The binder covers a patch of helices and neighbouring strands, rich in charged side chains, on the protein with UniProt accession O58714.

Target sequence: MRVDLNSDLGESFGRYKLGLDEEVMKYITSANVACGWHAGDPLVMRKTVRLAKENDVQVGAHPGYPDLMGFGRRYMKLTPEEARNYILYQVGALYAFAKAEGLELQHVKPHGALYNAMVKEEDLARAVIEGILDFDKDLILVTLSNSRVADIAEEMGLKVAHEVFADRAYNPDGTLVPRGRPGAVIEDKEEIAERVISMVKDGGIRAINGEWVDLKVDTICVHGDNPKAVEITSYIRKVLEEEGVKIVPMKEFI

Starting antibody Fv: VH: EVQLLESGGGLVQPGGSLRLSCAASGFTFSDYAMSWVRQAPGKGLEWVSSISGRSGKTYYADSVKGRFTISRDNSKNTLYLQMNSLRAEDTAVYYCAKDLRYYPSGYFDYWGQGTTVTVSS VL: QAVLTQPASLSASPGASASLTCTLRSGINVGTYEIYWYQQKPGSPPQYLLRYKSDSDKQQGSGVPSRFSGSKDASANAGILLISGLQSEDEADYYCMIWHSYAWVFGGGTKLTVL

The predicted pose of the binder on its target:
């Protein structure tokens, strides 16, 4: 069995510092690097790409809505043409820094409200996928496991990595329970570990109402925004290794 | 080979207490959810309680909430059921069951032989 | 009203097939539920047989013969356990089970007699 571990990084901006990038980079195989729209700036982007290179971590673009003030977490209505070109621009911008460090891009993982909106809006999903294909047909889209977005990407000839979240409760339909609702976020590391093992070895988990949800698992989202998140990420990696799961970049098996 | 052996059953008066044990062997105990299922004389099966392997998260049937406590000691490979405020309707054979999964999934793939609890004045 | 209803008894001949039903009460739909089936012989603990949600989402218990299979009858709001090629050792009590309202719920059981 093989899985990728991904995390959002490069989310500092100017004098503001977000996350423990150096610490979490030790435990992941894929870095989702902010592209300067929801977070990050050219200096942060270059530094983050270099840090990934130094840790043998694959680099992907983490494009979002143009919403620095809202950290890309507020829905913005886009035309298909806007969505397509916003993605192309942000992927291209990150690629410039990757190329400067002698690297290629592995993947694209949309950020925040954009990620969630694609699950619900097929025209938006197609436009984002077109923007990725305009840049490079060999990039891997990271999106919600077993989502309609994943199906659309495959129909359009884009490689897909199915993403799961061990620290988030699922609805029976495979969507995530919104943050802020009771039980939406799992914080106990042992419960998170049980969920990770279930997802990888048993192909699913129990939804918040107890029904089984089938999940395809190519990559697991992990966190590095504070010391507890890094501890949990380290524990997830340890537990997967103990269970005989190989932790390798998604490009090795997608 | 998976083996589950229940013990601690017996005769008790209403309002009394008993603690059941289930000794487990043949698998990595801490990695699997465990459950108690009971069967009153001449009646069908009734789920009582479950506990997750690693997290120790507990689940109870409404009929036993507040009176029964499920627990596990992973160092001794033993599952427990503490039964307080016992009632006549708690009279049953109590089975220990192993889940196929790390969480209570309903796949009770191995069962013990059961231990009998009789609540009678 | 019971969540799951099973007939108390069923008889069938060796070599024949038996169809054991597990009816969900009105207000809950069999289509969205995983139906678990257990066998219990006299004097023995229960044994897991199989789980059925759909033809693409089912699981056979370890060592359970393929002559045991699950299905659903949507018009009857019921899970079905089919036992083909009945053998005398299939004489047992059979229970269905679902996850409902944060609890595992068993049906009342069906005693299958093989004459």
């Amino acid at each position: 069995m093989r899985v990728d571990l991904n995390s959002d990084l490069g989310e500092s901006f100017g004098r503001y510092k977000l996350g423990l990038d150096e610490e979490v980079m030790k435990y992941i195989t894929s870095a989702n690097v902010a592209c300067g729209w929801h977070a990050g700036d050219p200096l942060v982007m270059r530094k983050t790409v270099r840090l990934a290179k130094e840790n043998d971590v694959q680099v992907g673009a983490h494009p979002g809505y143009p919403d620095l003030m809202g950290f890309g977490r507020r829905y913005m209505k886009l035309t298909p043409e806007e969505a397509r070109n916003y993605i192309l621009y942000q992927v291209g911008a990150l690629y410039a820094f990757a190329k400067a460090e002698g690297l290629e891009l592995q993947h694209v993982k949309p950020h925040g409200a954009l990620y969630n909106a694609m699950v619900k809006e097929e025209d938006l999903a197609r436009a984002v996928i077109e923007g990725i294909l305009d840049f490079d047909k060999d990039l891997i889209l990271v999106t919600l496991s077993n989502s309609r977005v994943a199906d659309i990407a495959e129909e359009m000839g884009l490689k897909v990595a199915h993403e799961v979240f061990a620290d988030r409760a699922y609805n029976p339909d495979g969507t995530l329970v919104p943050r802020g609702r009771p039980g939406a976020v799992i914080e106990d590391k042992e419960e998170i570990a049980e969920r990770v093992i279930s997802m990888v070895k048993d192909g699913g988990i129990r939804a918040i109402n107890g029904e089984w949800v089938d999940l395809k698992v190519d990559t697991i989202c992990v966190h590095g925004d504070n010391p507890k998140a890094v501890e949990i990420t380290s524990y997830i990696r340890k537990v997967l290794e103990e269970e005989g799961v190989k932790i390798v970049p998604m490009k090795e098996f997608i | 080979e998976v083996q589950l052996l229940e013990s601690g059953g017996g005769l008790v008066q209403p309002g009394g207490s008993l603690r059941l044990s289930c000794a487990a062997s043949g698998f990595t105990f801490s990695d699997y959810a465990m459950s108690w299922v009971r069967q009153a004389p001449g009646k069908g099966l009734e789920w009582v309680s479950s506990i997750s392997g690693r997290s120790g998260k507990t689940y109870y049937a409404d009929s036993v909430k507040g009176r029964f406590t499920i627990s596990r000691d992973n160092s001794k490979n033993t599952l427990y059921l503490q039964m307080n405020s016992l009632r006549a309707e708690d009279t049953a054979v109590y089975y220990c069951a192993k889940d196929l999964r790390y969480y209570p999934s309903g796949y009770f793939d191995y069962w013990g032989q059961g231990t009998t609890v009789t609540v009678s004045s | 009203q019971a969540v799951l209803t099973q007939p108390a008894s069923l008889s069938a001949s060796p070599g024949a097939s038996a169809s054991l039903t597990c009816t969900l009460r009105s207000g809950i739909n069999v289509g969205t539920y995983e139906i678990y089936w257990y066998q219990q012989k006299p004097g023995s603990p229960p044994q897991y047989l199989l789980r059925y949600k759909s033809d693409s989402d089912k699981q056979q218990g370890s060592g359970v013969p393929s002559r045991f299979s699950g299905s659903k009858d949507a018009s009857a709001n019921a899970g079905i356990l089919l036992i083909s090629g009945l053998q005398s050792e299939d004489e047992a009590d059979y229970y269905c089970m679902i996850w409902h309202s944060y609890a595992w719920v068993f049906g009342g059981g069906t005693k299958l007699t093989v004459l």

Numbering is sequential along each chain. Every structure and effect on binding here is a computed estimate, plausible perhaps, but not measured. The starting design, which has no reliable modelled position on the target, is our first incumbent, the design to beat.

## Tyrosine in both chains

We begin with heavy-chain S105Y and light-chain W104Y, in CDR-H3 and CDR-L3, where neither old residue has contacts we can trust. Would you expect them to destabilise the complex?

No, predicted stability stays equally poor. Tyrosine can both pack and hydrogen-bond, but this variant still finds no convincing position, so we keep the starting design.

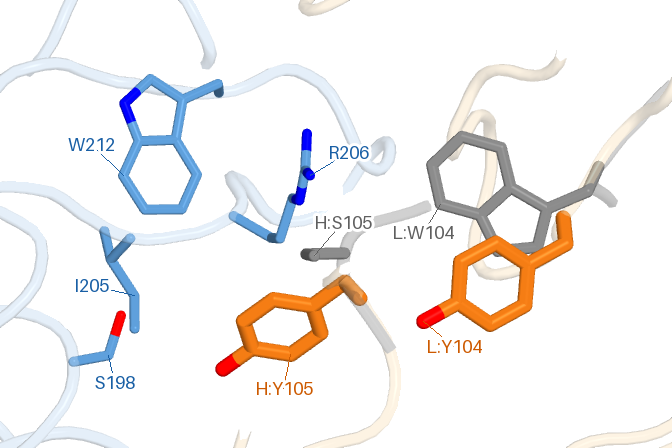
Heavy-chain S105Y and light-chain W104Y, with old side chains gray, new ones orange, and target Ser198, Ile205, Arg206 and Trp212 blue. Dashes in these pictures mark polar contacts in a single prediction; the description keeps to bonds found in a majority of the models.

## Smaller side chains

Heavy-chain S55G and Y107A trim CDR-H2 and CDR-H3, again with no dependable contacts to guide us. Does this variant bind more tightly or more loosely?

Far more tightly, by prediction, and it becomes the incumbent. The binder now has a definite position, although heavy-chain Gly55 only grazes target Glu194 and Ala107 makes no lasting contact. Contacts explain little here; perhaps one or both mutations let the loops settle differently.

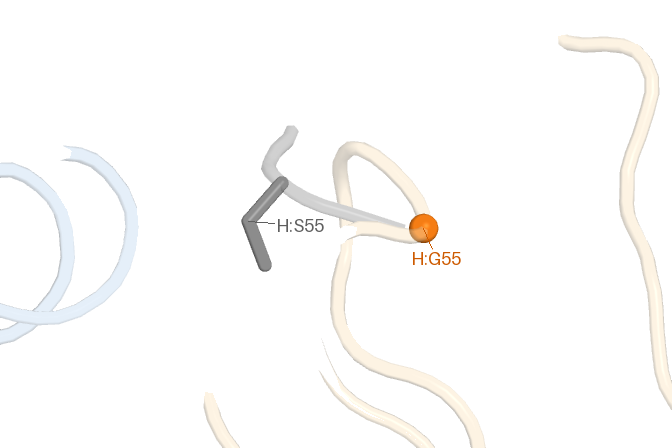
Heavy-chain S55G, with the old binder laid onto the new pose.

## Larger side chains

Heavy-chain A107Y restores the tyrosine, and light-chain S101R adds a positive charge to CDR-L3. Neither old residue consistently touches the target. What happens to affinity?

Predicted affinity falls, and the incumbent stays. Neither new residue engages the target, so the contacts offer no explanation.

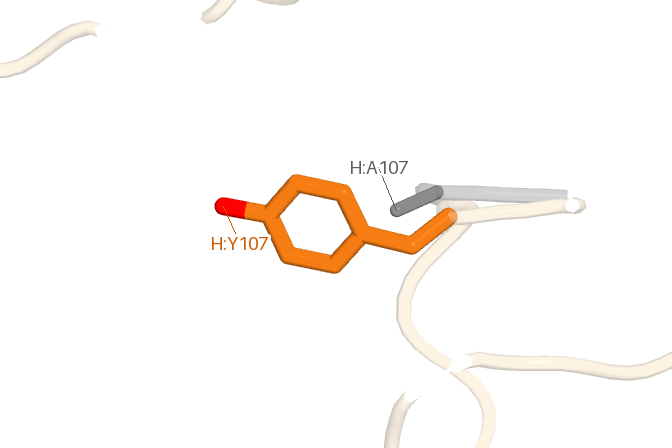
A close view of heavy-chain A107Y.

## Two salt bridges

Light-chain E34Y, in CDR-L1, and K53R, in CDR-L2, replace residues that form salt bridges with target Arg206 and Glu211, respectively. Does binding go down?

Yes, predicted binding goes down, and we keep neither mutation. Light-chain Arg53 preserves its bridge, but Tyr34 merely brushes target Trp212 and Asp214. Losing the charge pair with Arg206 may outweigh a new hydrogen bond from heavy-chain Arg54 to target Tyr235, though K53R could also contribute.

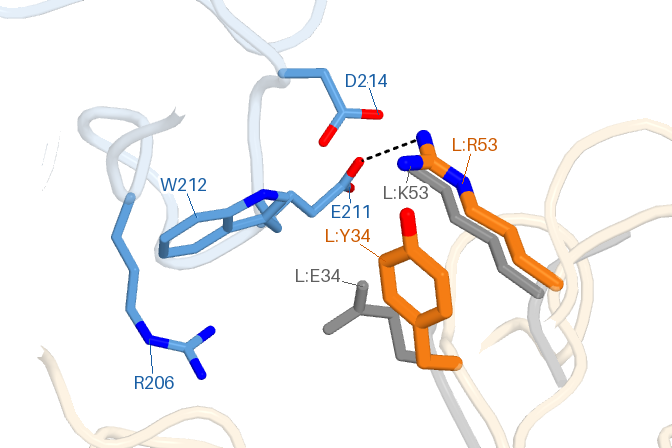
Light-chain E34Y and K53R beside target Arg206, Glu211, Trp212 and Asp214.

## Two heavy-chain rings

Heavy-chain S35H, in CDR-H1, and A107W replace small residues that have no regular target contact. Is this variant a stronger binder?

Yes, it is predicted to be stronger and becomes the incumbent. Neither ring holds on to the target. Elsewhere, heavy-chain Arg54 gains packing against target Glu243, while heavy-chain Tyr103 loses its packing against target Arg206. The benefit may be indirect, through loop shape.

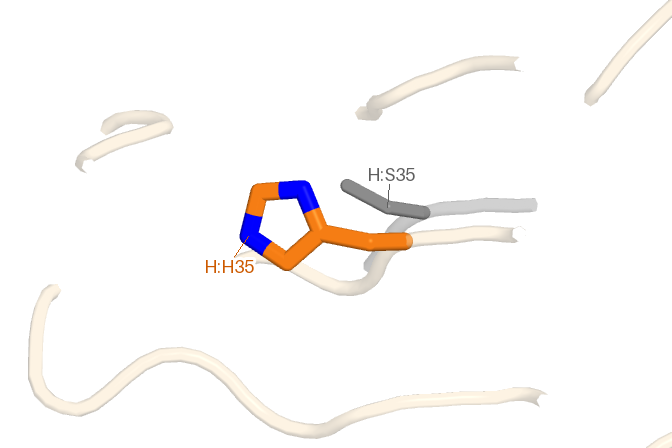
A close view of heavy-chain S35H.

## Conservative exchanges

Now take heavy-chain S105T and W107Y with light-chain K53R. Heavy-chain Ser105 grazes target Arg206, position 107 has no steady partner, and light-chain Lys53 pairs with target Glu211. Should binding strengthen or weaken?

It is predicted to weaken, so the incumbent stands. Yet heavy-chain Thr105 rests against target Trp212, heavy-chain Tyr107 stays uninvolved, and light-chain Arg53 adds packing to its salt bridge. Extra contacts evidently need not improve a design.

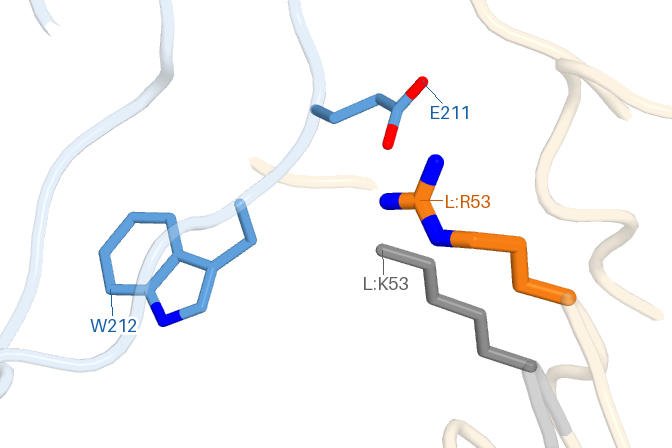
Light-chain K53R beside target Glu211 and Trp212.

## Rearranging tyrosines

Heavy-chain W107Y now joins light-chain K53Y and Y102S. The tryptophan has no stable target contact, the lysine bridges to target Glu211, and the CDR-L3 tyrosine skims target Ile208. Would you expect this to destabilise the complex?

Yes, the modelled complex is greatly destabilised, and the variant is dropped. The binder sits differently: heavy-chain Tyr107 and light-chain Tyr53 brush target Arg2 and Met1, respectively, while light-chain Ser102 hydrogen-bonds to target Glu241. Losing the salt bridge plausibly removes an anchor, but that mutation is not isolated.

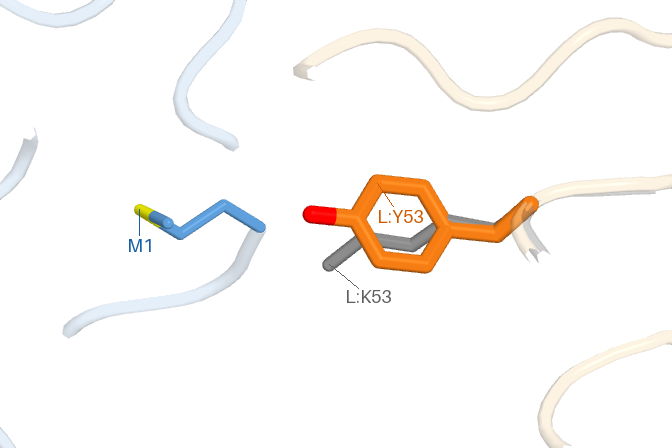
Light-chain K53Y near target Met1, with the old binder laid onto the new pose.

## Both third loops

Heavy-chain S105T and W107Y come with light-chain S101D and Y102S. Of the old residues, only heavy-chain Ser105 and light-chain Tyr102 reach the target, lightly touching Arg206 and Ile208. Does this variant bind more tightly or more loosely?

More tightly, by prediction, and all four mutations carry forward. Only heavy-chain Thr105 makes a steady contact, against target Trp212. The same heavy-chain pair lost ground alongside K53R, so the light-chain choices probably make the difference.

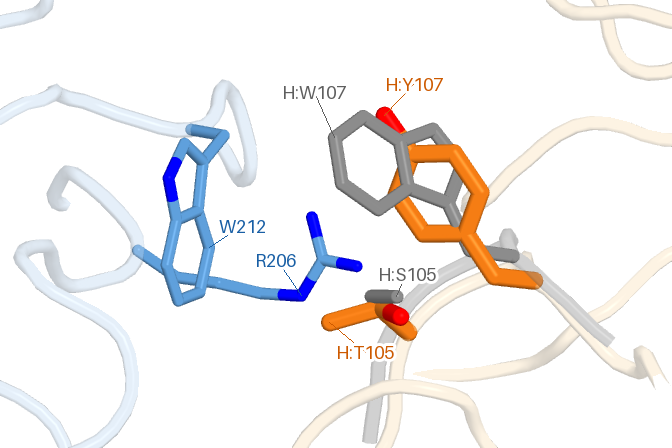
Heavy-chain S105T and W107Y with target Arg206 and Trp212.

## Tryptophan at 103

Heavy-chain Y103W comes alone. This CDR-H3 tyrosine lies against target Ser198 and Arg206 and makes a backbone hydrogen bond to Asp202. What happens to affinity?

Predicted affinity rises, giving us a new incumbent. The tryptophan keeps the hydrogen bond and spreads across target Glu194, Arg195, Ser198 and Trp212. Its indole seems to fit this site better than tyrosine's phenol, though size need not be the reason.

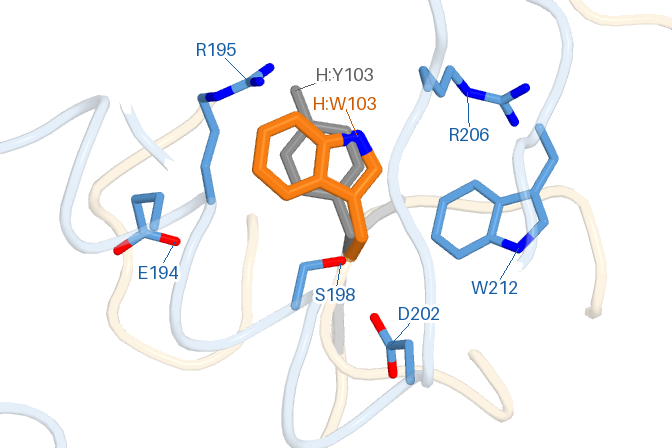
Heavy-chain Y103W among target Glu194, Arg195, Ser198, Asp202, Arg206 and Trp212.

## Moving a tryptophan

Heavy-chain Y59W alters a CDR-H2 residue with no steady target partner. With it, heavy-chain W103Y and T105S replace that broadly packed indole and the threonine against target Trp212. Does binding go down?

Yes, computed binding goes down, and the incumbent remains. Heavy-chain Trp59 finds no partner, Tyr103 retains only target Ser198 and Asp202, and heavy-chain Ser105 grazes target Arg206. Heavy-chain Arg54 also loses salt bridges to target Glu242 and Glu243, and its packing against the latter. Several of these losses could contribute.

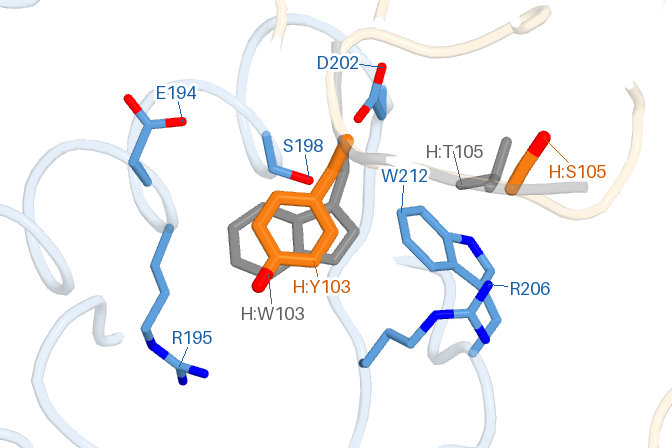
Heavy-chain W103Y and T105S with target Glu194, Arg195, Ser198, Asp202, Arg206 and Trp212.

## One methyl group

Heavy-chain T105S alone removes a methyl group from the residue resting against target Trp212. Is this variant a stronger binder?

No, it is predicted to be about equivalent, and we keep threonine. The serine only skims target Arg206, so the threonine's packing appears dispensable. That turns suspicion for the previous decline toward W103Y or Y59W.

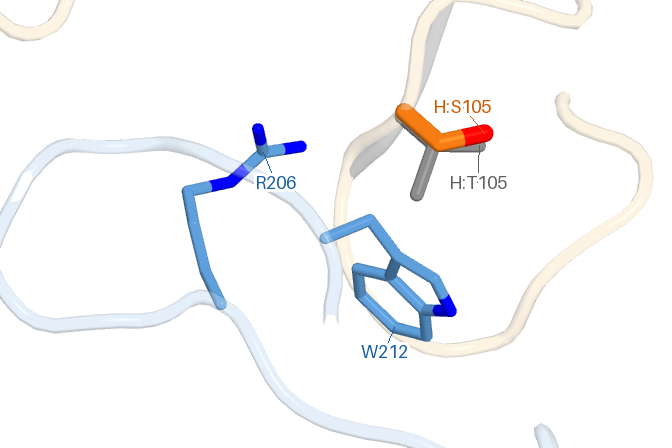
Heavy-chain T105S beside target Arg206 and Trp212.

## Histidine at 103

Heavy-chain W103H shrinks the ring that spans target Glu194, Arg195, Ser198 and Trp212. Should binding strengthen or weaken?

Neither; predicted binding stays about the same, and tryptophan remains. Histidine keeps the backbone bond to target Asp202 and leans against Arg206. Packing is lost between heavy-chain Thr105 and target Trp212, and between light-chain Trp99 and target Gly210. Broad coverage thus seems optional. Perhaps the five-membered, nitrogen-bearing ring common to histidine and tryptophan suits this site, but the contacts do not settle it.

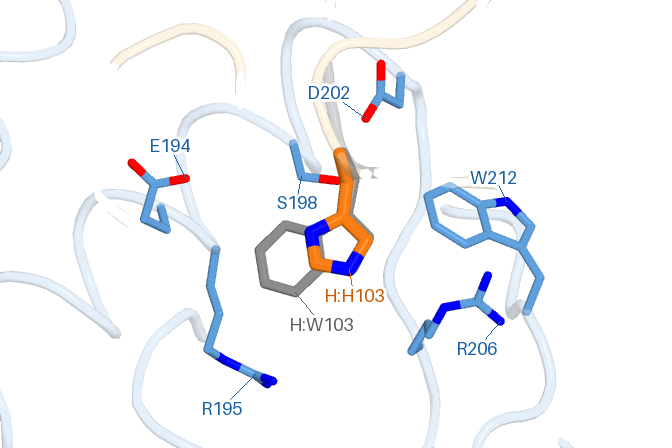
Heavy-chain W103H among target Glu194, Arg195, Ser198, Asp202, Arg206 and Trp212.

## A glycine and an arginine

Heavy-chain G56N replaces a CDR-H2 glycine with a backbone hydrogen bond to target Glu194. Heavy-chain R101W replaces a CDR-H3 arginine lying against target Asp202 and Trp212. Would you expect the pair to destabilise the complex?

Yes, predicted stability falls sharply, and we keep the incumbent. The variant has no reliable position on the target. Asparagine may disturb a turn that glycine allows, or rigid tryptophan may not fit where flexible arginine does; we cannot separate the two.

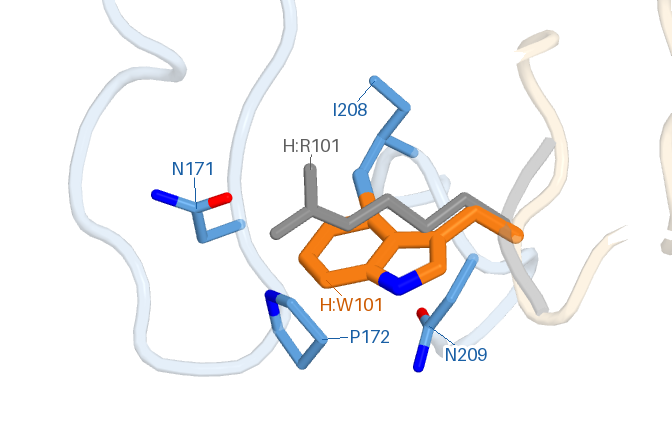
Heavy-chain R101W near target Asn171, Pro172, Ile208 and Asn209, with the old binder laid onto the new pose.

## Alanine with two reversions

Heavy-chain S50A changes a CDR-H2 serine with no lasting target contact. It accompanies heavy-chain W103Y and T105S, whose old residues both touch target Trp212. Does this variant bind more tightly or more loosely?

More loosely, by prediction, so it is set aside. Heavy-chain Ala50 stays uninvolved, Tyr103 again keeps only target Ser198 and Asp202, and heavy-chain Ser105 brushes target Arg206. Since T105S alone is neutral and Y103W alone helps, the tyrosine is the likeliest cause.

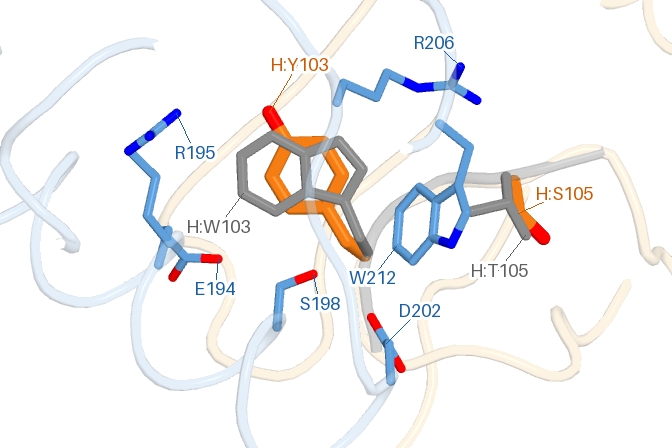
Heavy-chain W103Y and T105S beside target Glu194, Arg195, Ser198, Asp202, Arg206 and Trp212.

## What the target wants

The best design is the incumbent established by Y103W, predicted to bind far better than the start. It carries heavy-chain S35H, S55G, Y103W and S105T, plus light-chain S101D and Y102S.

Its sequence: VH: EVQLLESGGGLVQPGGSLRLSCAASGFTFSDYAMHWVRQAPGKGLEWVSSISGRGGKTYYADSVKGRFTISRDNSKNTLYLQMNSLRAEDTAVYYCAKDLRYWPTGYFDYWGQGTTVTVSS VL: QAVLTQPASLSASPGASASLTCTLRSGINVGTYEIYWYQQKPGSPPQYLLRYKSDSDKQQGSGVPSRFSGSKDASANAGILLISGLQSEDEADYYCMIWHDSAWVFGGGTKLTVL

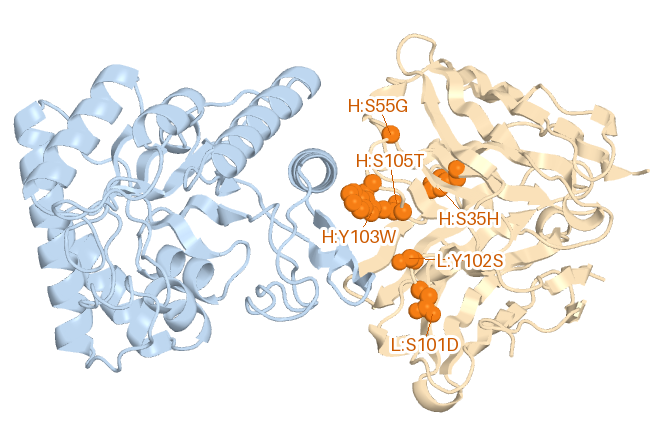
The final complex, with the target pale blue, the binder pale orange and side chains that differ from the start as orange spheres.

The predictions favor an aromatic centre in CDR-H3. Heavy-chain Tyr102 lies along target Glu194, Ile197, Ser198 and Lys201, while heavy-chain position 103 prefers tryptophan or histidine to tyrosine. Both positions make backbone hydrogen bonds to target Asp202. Heavy-chain Arg101 rests against target Asp202 and Trp212, and heavy-chain position 105 accepts threonine or serine.

Around that centre, they favor small residues and complementary charges. Heavy-chain Ser52 and Gly56 hydrogen-bond to target Glu194. Heavy-chain Asp31 pairs with target Lys201, heavy-chain Arg54 with target Glu242 and Glu243, and light-chain Lys53 with target Glu211. Light-chain Trp99 adds packing against target Arg206 and Gly210.

They discourage replacing light-chain Glu34 or Lys53, or heavy-chain Gly56 or Arg101, although each warning comes from combined mutations. They also favor attention to residues that scarcely meet the target, since those may shape the loops that do.